Mutations in a minibinder against a bacterial transglycosylase SLT domain-containing protein

Target, a bacterial transglycosylase SLT domain-containing protein: MENYYANECCRGRVHRIPCGGNIDTWIAEACRAAGLPNTEGWVRGYKTLCERESSYNPNAINTTDYNAHGATVRDGHPLNCSRGLAQCIPLTFAEYHAAGTSKSIYDPVANIAASMGYVRQKYHVSSNGSDLAAKVQQADPTRPPQGY

Starting design, a 93-residue minibinder: MKEILEKLIKEYIEYVDESEDLIDEEELEEVLKSLKKDVFKAMAEKKDNEKLNKELKDVMKELEALEKSKDGKDEDELFDLFFRFIRLVRKNI

Predicted complex (target, then binder):
């Protein structure tokens, strides 16, 4: 399944998404961009979280949850819809955007890195990510999904 | 302040989709003009908040410096300022 995500990532492009990447590469680059070590805690946790949030689809938009409000914007969806691999809402992405990453909320690395910054602040996750699954249920494969 | 935040988020989403890899010089100038107007509006709405107004003046100075750049406008610097302004507005709602 090594190239599965890259192929889905390239299909039906509304915005530019790098082809040829995969979730492991994207998480590693997001850790670097967020100033975090690429640990097993971060990798395992964000694989779980991104699967639950987007099914590993960088183009994912949630148009049906309570965030799906606001004026329709150029991507064809309500302003406040959560978007991308980790399903950031636009304010979260802007607030936690990692320096040096793409400005696009749909960019795999930028989206994950912003989400990492967010969970670090909201859930007090350690920099090495060893407590990520314990503190963020959505990142814990042993517990049921829960929005974060 | 909430109206300013909503406008800034809308502008962000609109601009991020427009030139997927690059934003041309005219679009950057339009974003700069819009941001300057919004910074002035935030300063006026919170005129009694001396600390916030000092931070907003710093953002304005950097926007003006970027506007005057002779090497073309640095898109990354513009969006760094964009996000910095969003954060200031968010914290003062």

The site on the target combines a helical stretch, Pro90 to Glu95, with loops that carry hydrophobic Val73 and Leu79 and positively charged Arg16, Arg74 and Lys103. The binder meets it with helix 1, the following loop and helix 4. Each trial mutates the incumbent, the best design so far, and is compared with it. All structures and effects on binding are computed, and none has been tested by experiment.

Trial 1 changes isoleucine 86 to proline. From what the model says, this likely diminishes binding greatly. The binder's Ile86 sits in helix 4 against target Ala94, and with proline there the complex cannot be modelled reliably. Proline lacks the backbone hydrogen that a helix uses for hydrogen bonding, so a distorted helix is a plausible cause. The starting design remains the incumbent.

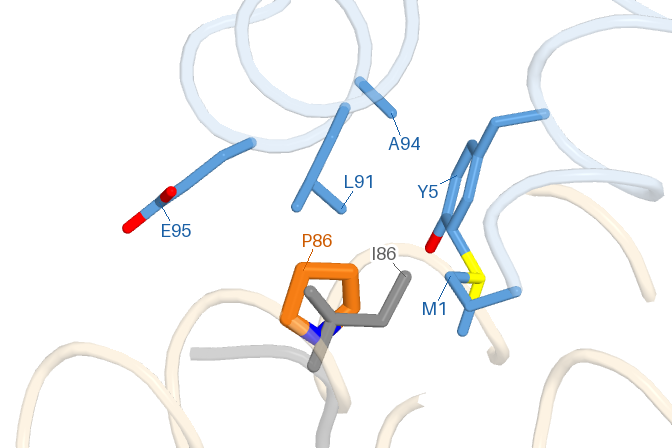
Isoleucine 86 (gray) to proline (orange), with target residues in blue, including Leu91, Ala94 and Glu95. Throughout, dashed lines are the polar contacts of just the one model drawn; the text follows the consensus of the predictions, so the two can differ.

Trial 2 changes glutamate 20 to glutamine and phenylalanine 79 to asparagine. In a word, the prediction is worse. In the binder's loop, Glu20 forms a salt bridge with target Arg16, whereas neutral Gln20 finds no lasting partner. In helix 4, Asn79 still meets target Lys103, but offers less nonpolar surface than phenylalanine. Binder Val16 also loses target Ser104. Either mutation could be responsible, and neither is kept.

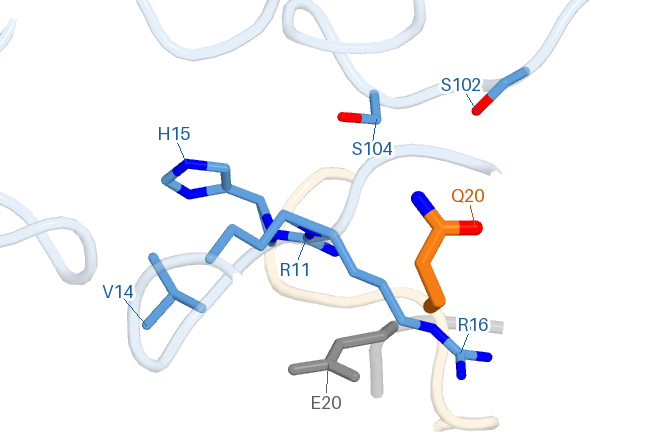
Glutamate 20 to glutamine, with target residues including Val14, His15, Arg16 and Ser104.

Trial 3 changes phenylalanine 83 to tyrosine. The predicted binding outlook is neutral. Either ring reaches from helix 4 to target Ala94 and His97, which suggests room for the added hydroxyl. Binder Arg90 gains contact with target Glu95, while binder Tyr12 loses its hydrogen bond to the backbone of target Ile105 and binder Ile86 leaves target Ala94. The incumbent keeps phenylalanine.

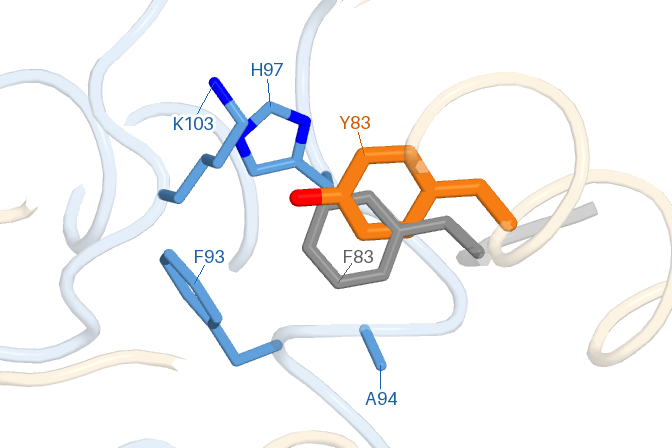
Phenylalanine 83 to tyrosine, with target Phe93, Ala94, His97 and Lys103.

Trial 4 changes isoleucine 86 to alanine. Here the mutation lowers predicted binding. Alanine only grazes target Ala94, where isoleucine rests against it. Binder Arg90 again reaches target Glu95, but binder Val16 loses target Ser104 and binder Glu18 loses its salt bridge with target Arg74. Since alanine suits a helix well, the likely cost is missing hydrophobic bulk. Isoleucine stays.

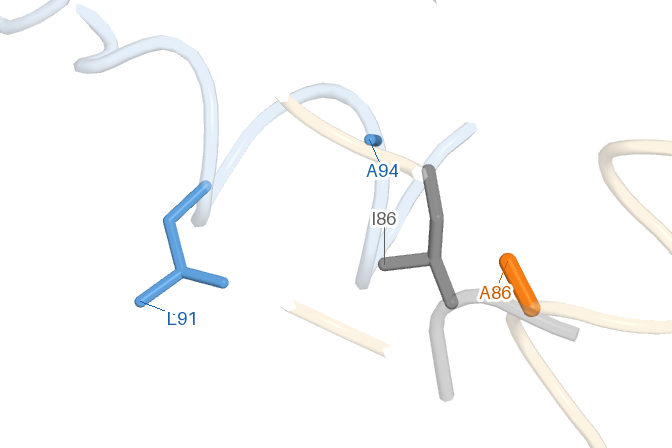
Isoleucine 86 to alanine, with target Leu91 and Ala94.

Trial 5 changes leucine 5 to methionine and phenylalanine 79 to histidine. Against the target, this variant is predicted to perform far worse than the incumbent. Beforehand, binder Leu5 in helix 1 lies against target Leu91, and binder Phe79 against target Lys103. The variant has no trustworthy placement, so there are no new contacts to interpret. A more flexible chain and a more polar ring may each weaken hydrophobic packing, but their effects cannot be separated. Both are dropped.

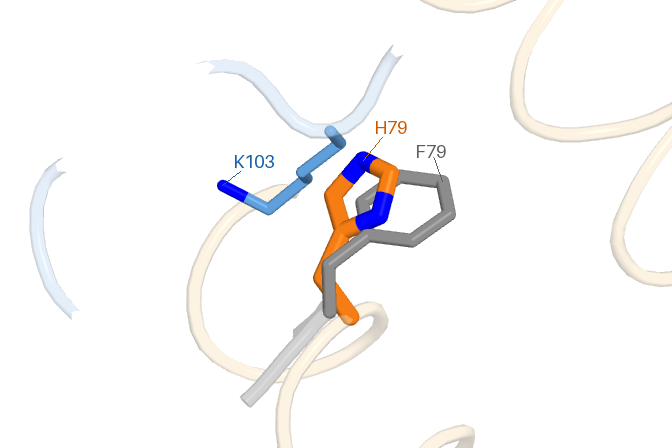
Phenylalanine 79 to histidine, with target Lys103.

Trial 6 changes lysine 10 to glutamate. According to the model, this likely enhances binding. Both side chains lean from helix 1 onto target Leu79. Binder Arg90 gains target Glu95, but it also does so in trials 3 and 4 without benefit, so the contacts do not explain the result. One possibility is that a negative charge better suits a site rich in arginine. Glu10 is carried forward in the new incumbent.

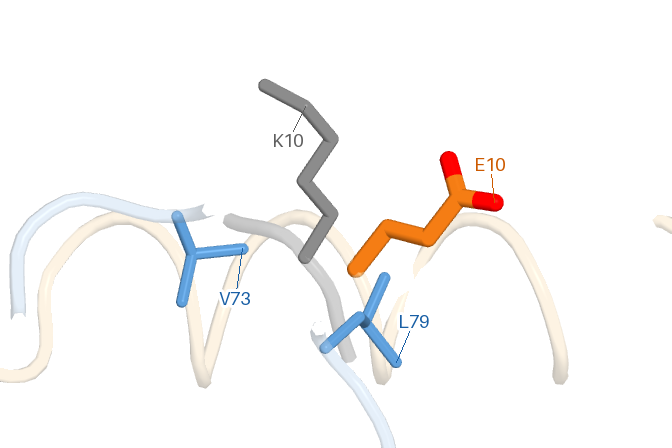
Lysine 10 to glutamate, with target Val73 and Leu79.

Trial 7 changes phenylalanine 79 to alanine. Summed up in a word, the modelled result is worse. Ala79 still touches target Lys103, but the binder shifts on the target and its Tyr12 loses the hydrogen bond to the backbone of target Ile105. A broad ring lying along the hydrocarbon part of lysine may hold the binder in position in a way that a methyl group cannot. Phenylalanine stays.

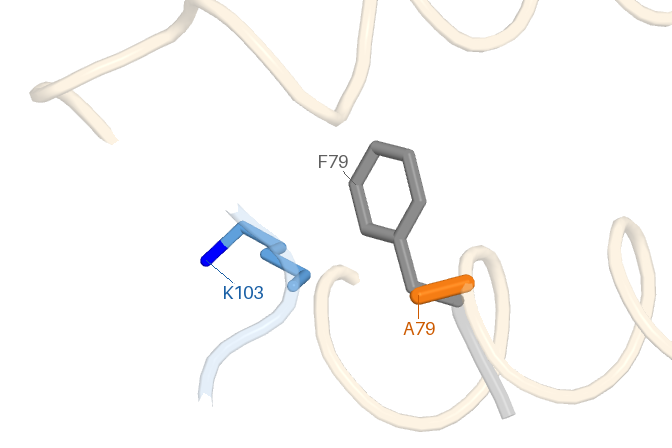
Phenylalanine 79 to alanine, with target Lys103.

Trial 8 changes leucine 5 to histidine. The computed outlook for binding is strongly negative. Binder Leu5 makes a hydrophobic contact with target Leu91, while His5 gives this up and merely brushes target Glu95. A flat, polar ring is probably a poor cover for the target's leucine. The incumbent is unchanged.

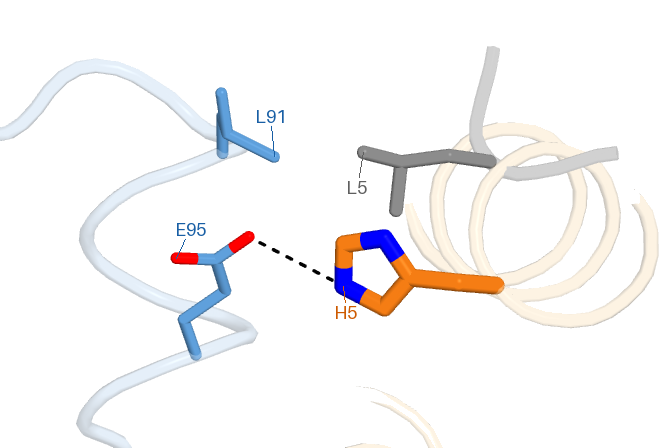
Leucine 5 to histidine, with target Leu91 and Glu95.

Trial 9 changes valine 16 to glutamine and aspartate 80 to glutamate. Here the pair raises predicted binding. In the incumbent, Val16 at the end of helix 1 only skims target Arg74 and Ile105. The longer, polar Gln16 forms hydrogen bonds with target Ser104 and the backbone of target Ile105, and binder Asp17 gains a salt bridge with target Arg16. Binder position 80, in helix 4, has no consistent target contact with either side chain. Glutamine, whose amide can both donate and accept hydrogen bonds, offers a plausible explanation, though the trial does not isolate it. Both mutations are carried forward.

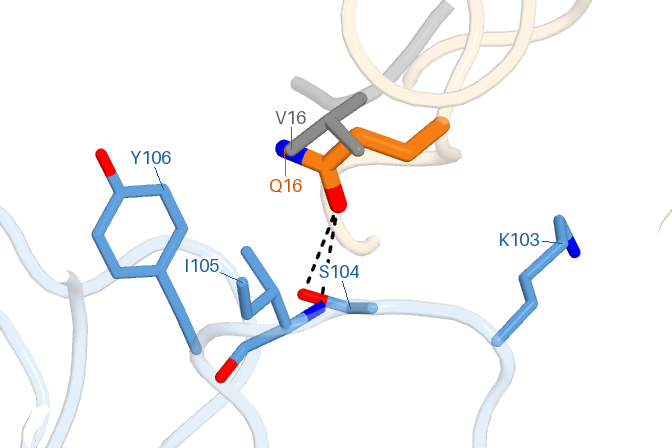
Valine 16 to glutamine, with target Lys103, Ser104, Ile105 and Tyr106.

Trial 10 changes glutamate 20 to tyrosine and isoleucine 23 to histidine. Against the target, the variant is expected to do better than the incumbent. Both positions lie in the binder's loop, where Glu20 by now has no lasting target contact. Tyr20 settles against target Arg74, and aromatic rings generally pair well with arginine's flat charged group. Position 23 holds no stable contact before or after. Binder Gln16 gains target Lys103, while binder Asp17 loses its salt bridge with target Arg16. The tyrosine contact may help, but so may an effect of histidine on the loop. Both join the incumbent.

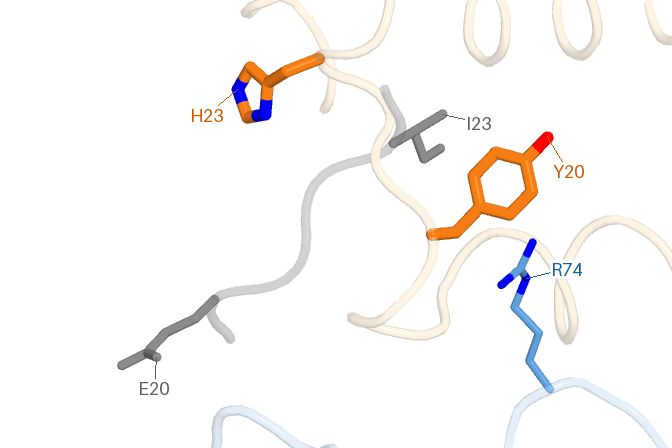
Glutamate 20 to tyrosine and isoleucine 23 to histidine, with target Arg74 and the old binder laid onto the new pose.

Trial 11 changes phenylalanine 79 to isoleucine. The model indicates that this likely diminishes binding sharply. Ile79 still meets target Lys103, and binder Gln16 and Glu80 gain target Ser104 and Ala99, respectively. However, binder Glu75 no longer rests against target Lys103, binder Ile13 leaves target Arg83, and binder Glu14 loses its hydrogen bond to the backbone of target Arg74. Hydrophobic character alone seems insufficient at position 79, and the flat shape of phenylalanine may be what matters. The mutation is dropped.

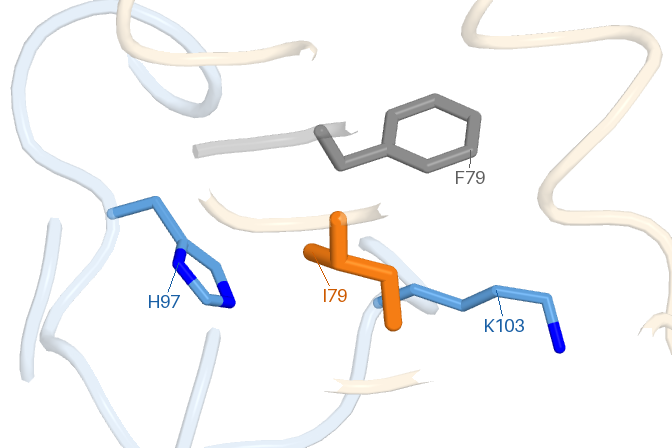
Phenylalanine 79 to isoleucine, with target His97 and Lys103.

Trial 12 changes isoleucine 9 to leucine and aspartate 17 to proline. The one-word prediction is worse. In helix 1, Leu9 keeps isoleucine's contacts with target Pro90 and Leu91 and adds target Leu79. In the binder's loop, Asp17 touches target Arg74, whereas Pro17 touches target Lys103. Binder Tyr12, Glu14 and Glu18 gain contacts, but binder Gln16 and Glu75 no longer lie against target Lys103, and binder Tyr20 leaves target Arg74. Proline's restricted backbone may reshape the loop, although leucine could share the blame. Neither is kept.

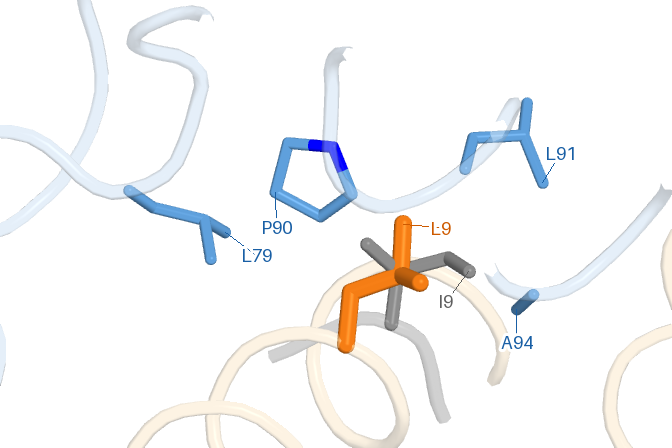
Isoleucine 9 to leucine, with target Leu79, Pro90, Leu91 and Ala94.

Trial 13 changes glutamine 16 to valine and glutamate 18 to glutamine. Here the mutations lower modelled binding. Binder Val16 touches target Ser104, but its side chain cannot make glutamine's hydrogen bonds to target Ser104 and Ile105, and the contact with target Lys103 goes too. Binder Glu18 lies against target His15 and Arg16 and hydrogen bonds to the latter's backbone, while Gln18 moves to target Tyr106. Lost hydrogen bonding at either position could account for the decline. The incumbent stands.

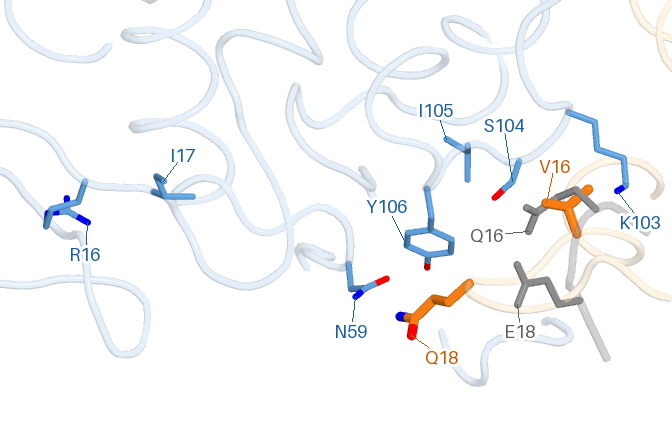
Glutamine 16 to valine and glutamate 18 to glutamine, with target residues including Arg16, Ser104, Ile105 and Tyr106.

Trial 14 changes glutamate 14 to glutamine. Against the target, the variant is predicted to perform on par with the incumbent. Gln14 in helix 1 loses glutamate's salt bridge with target Arg74, but still touches that residue, keeps the hydrogen bond to its backbone and adds target Val73. The charge appears dispensable when a similarly shaped side chain supplies these contacts. Glu14 stays.

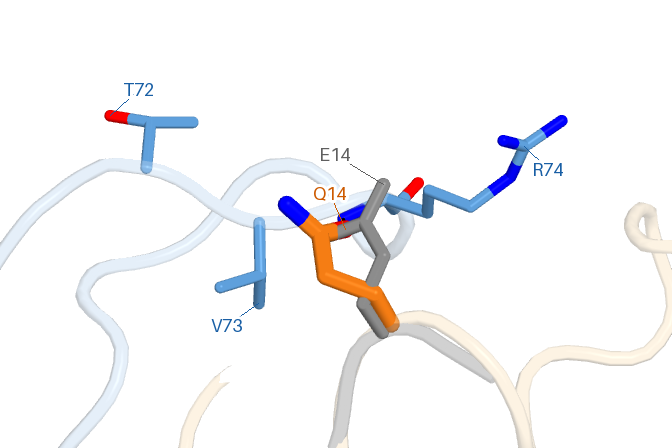
Glutamate 14 to glutamine, with target Thr72, Val73 and Arg74.

Trial 15 changes isoleucine 13 to methionine and glutamate 18 to valine. The modelled binding outlook is neutral. In helix 1, Ile13 touches target Val73 and Arg83, and flexible Met13 also reaches target Leu79 and Pro90. Binder position 18 trades target His15 and Arg16, including the hydrogen bond, for target Arg74. Binder Glu27 gains a salt bridge with that same Arg74, while binder Glu10, Gln16 and Asp17 lose contacts. Gains and losses may cancel, and neither mutation is kept.

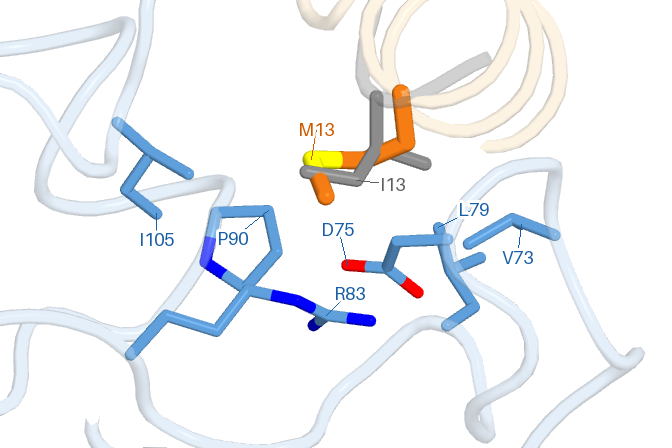
Isoleucine 13 to methionine, with target residues including Val73, Leu79, Arg83 and Pro90.

Trial 16 changes isoleucine 13 to phenylalanine and glutamate 14 to tyrosine. From what the model says, binding likely falls a long way. Binder Phe13 keeps target Val73 and Arg83 and adds target Asp75 and Pro90. Binder Tyr14 still touches target Arg74, but without the salt bridge or backbone hydrogen bond, although binder Asp17 now forms a salt bridge there. Binder Ile9 trades target Leu91 for Leu79, and binder Tyr20 leaves target Arg74. Adjacent bulky rings may crowd helix 1 out of its preferred fit. Both are dropped.

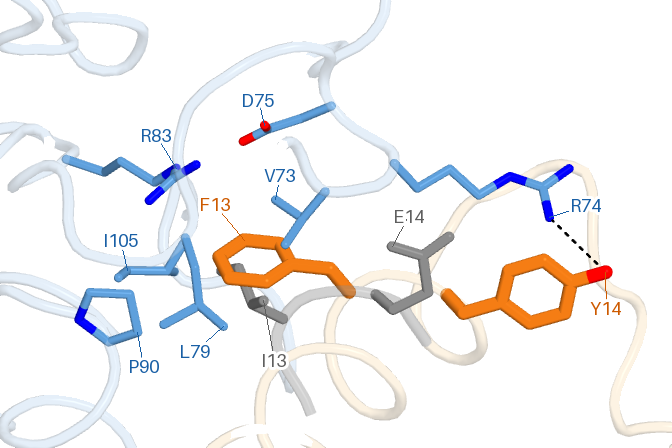
Isoleucine 13 to phenylalanine and glutamate 14 to tyrosine, with target residues including Val73, Arg74, Asp75 and Arg83.

The best design overall comes from trial 10 and is predicted to bind far better than the start, with a confidently modelled interface. It carries lysine 10 to glutamate, valine 16 to glutamine, glutamate 20 to tyrosine, isoleucine 23 to histidine and aspartate 80 to glutamate.

Final design: MKEILEKLIEEYIEYQDESYDLHDEEELEEVLKSLKKDVFKAMAEKKDNEKLNKELKDVMKELEALEKSKDGKDEDELFELFFRFIRLVRKNI

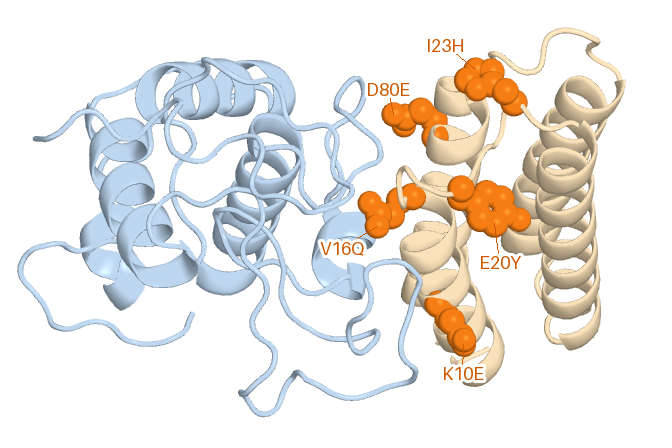
The final complex, with the target in pale blue, the binder in pale orange and side chains that differ from the start as orange spheres.

The predictions favor a binder that covers target Pro90, Leu91 and Ala94 with aliphatic side chains, here Leu5, Ile9 and Ile86. They favor phenylalanine at binder position 79, against target Lys103, and accept phenylalanine or tyrosine at 83. Around these hydrophobic contacts, they prefer glutamate to lysine at binder position 10 and accept glutamate or glutamine at 14, hydrogen bonded to the backbone of target Arg74. Binder Gln16 at target Ser104 and Ile105, and binder Tyr20 against target Arg74, are also favored, though only on the evidence of paired mutations. The predictions argue against proline or alanine at binder position 86, histidine at 5, and smaller or branched replacements at 79. Less certainly, they also disfavor polar residues at 79, proline at 17 together with leucine at 9, and aromatic rings at both 13 and 14.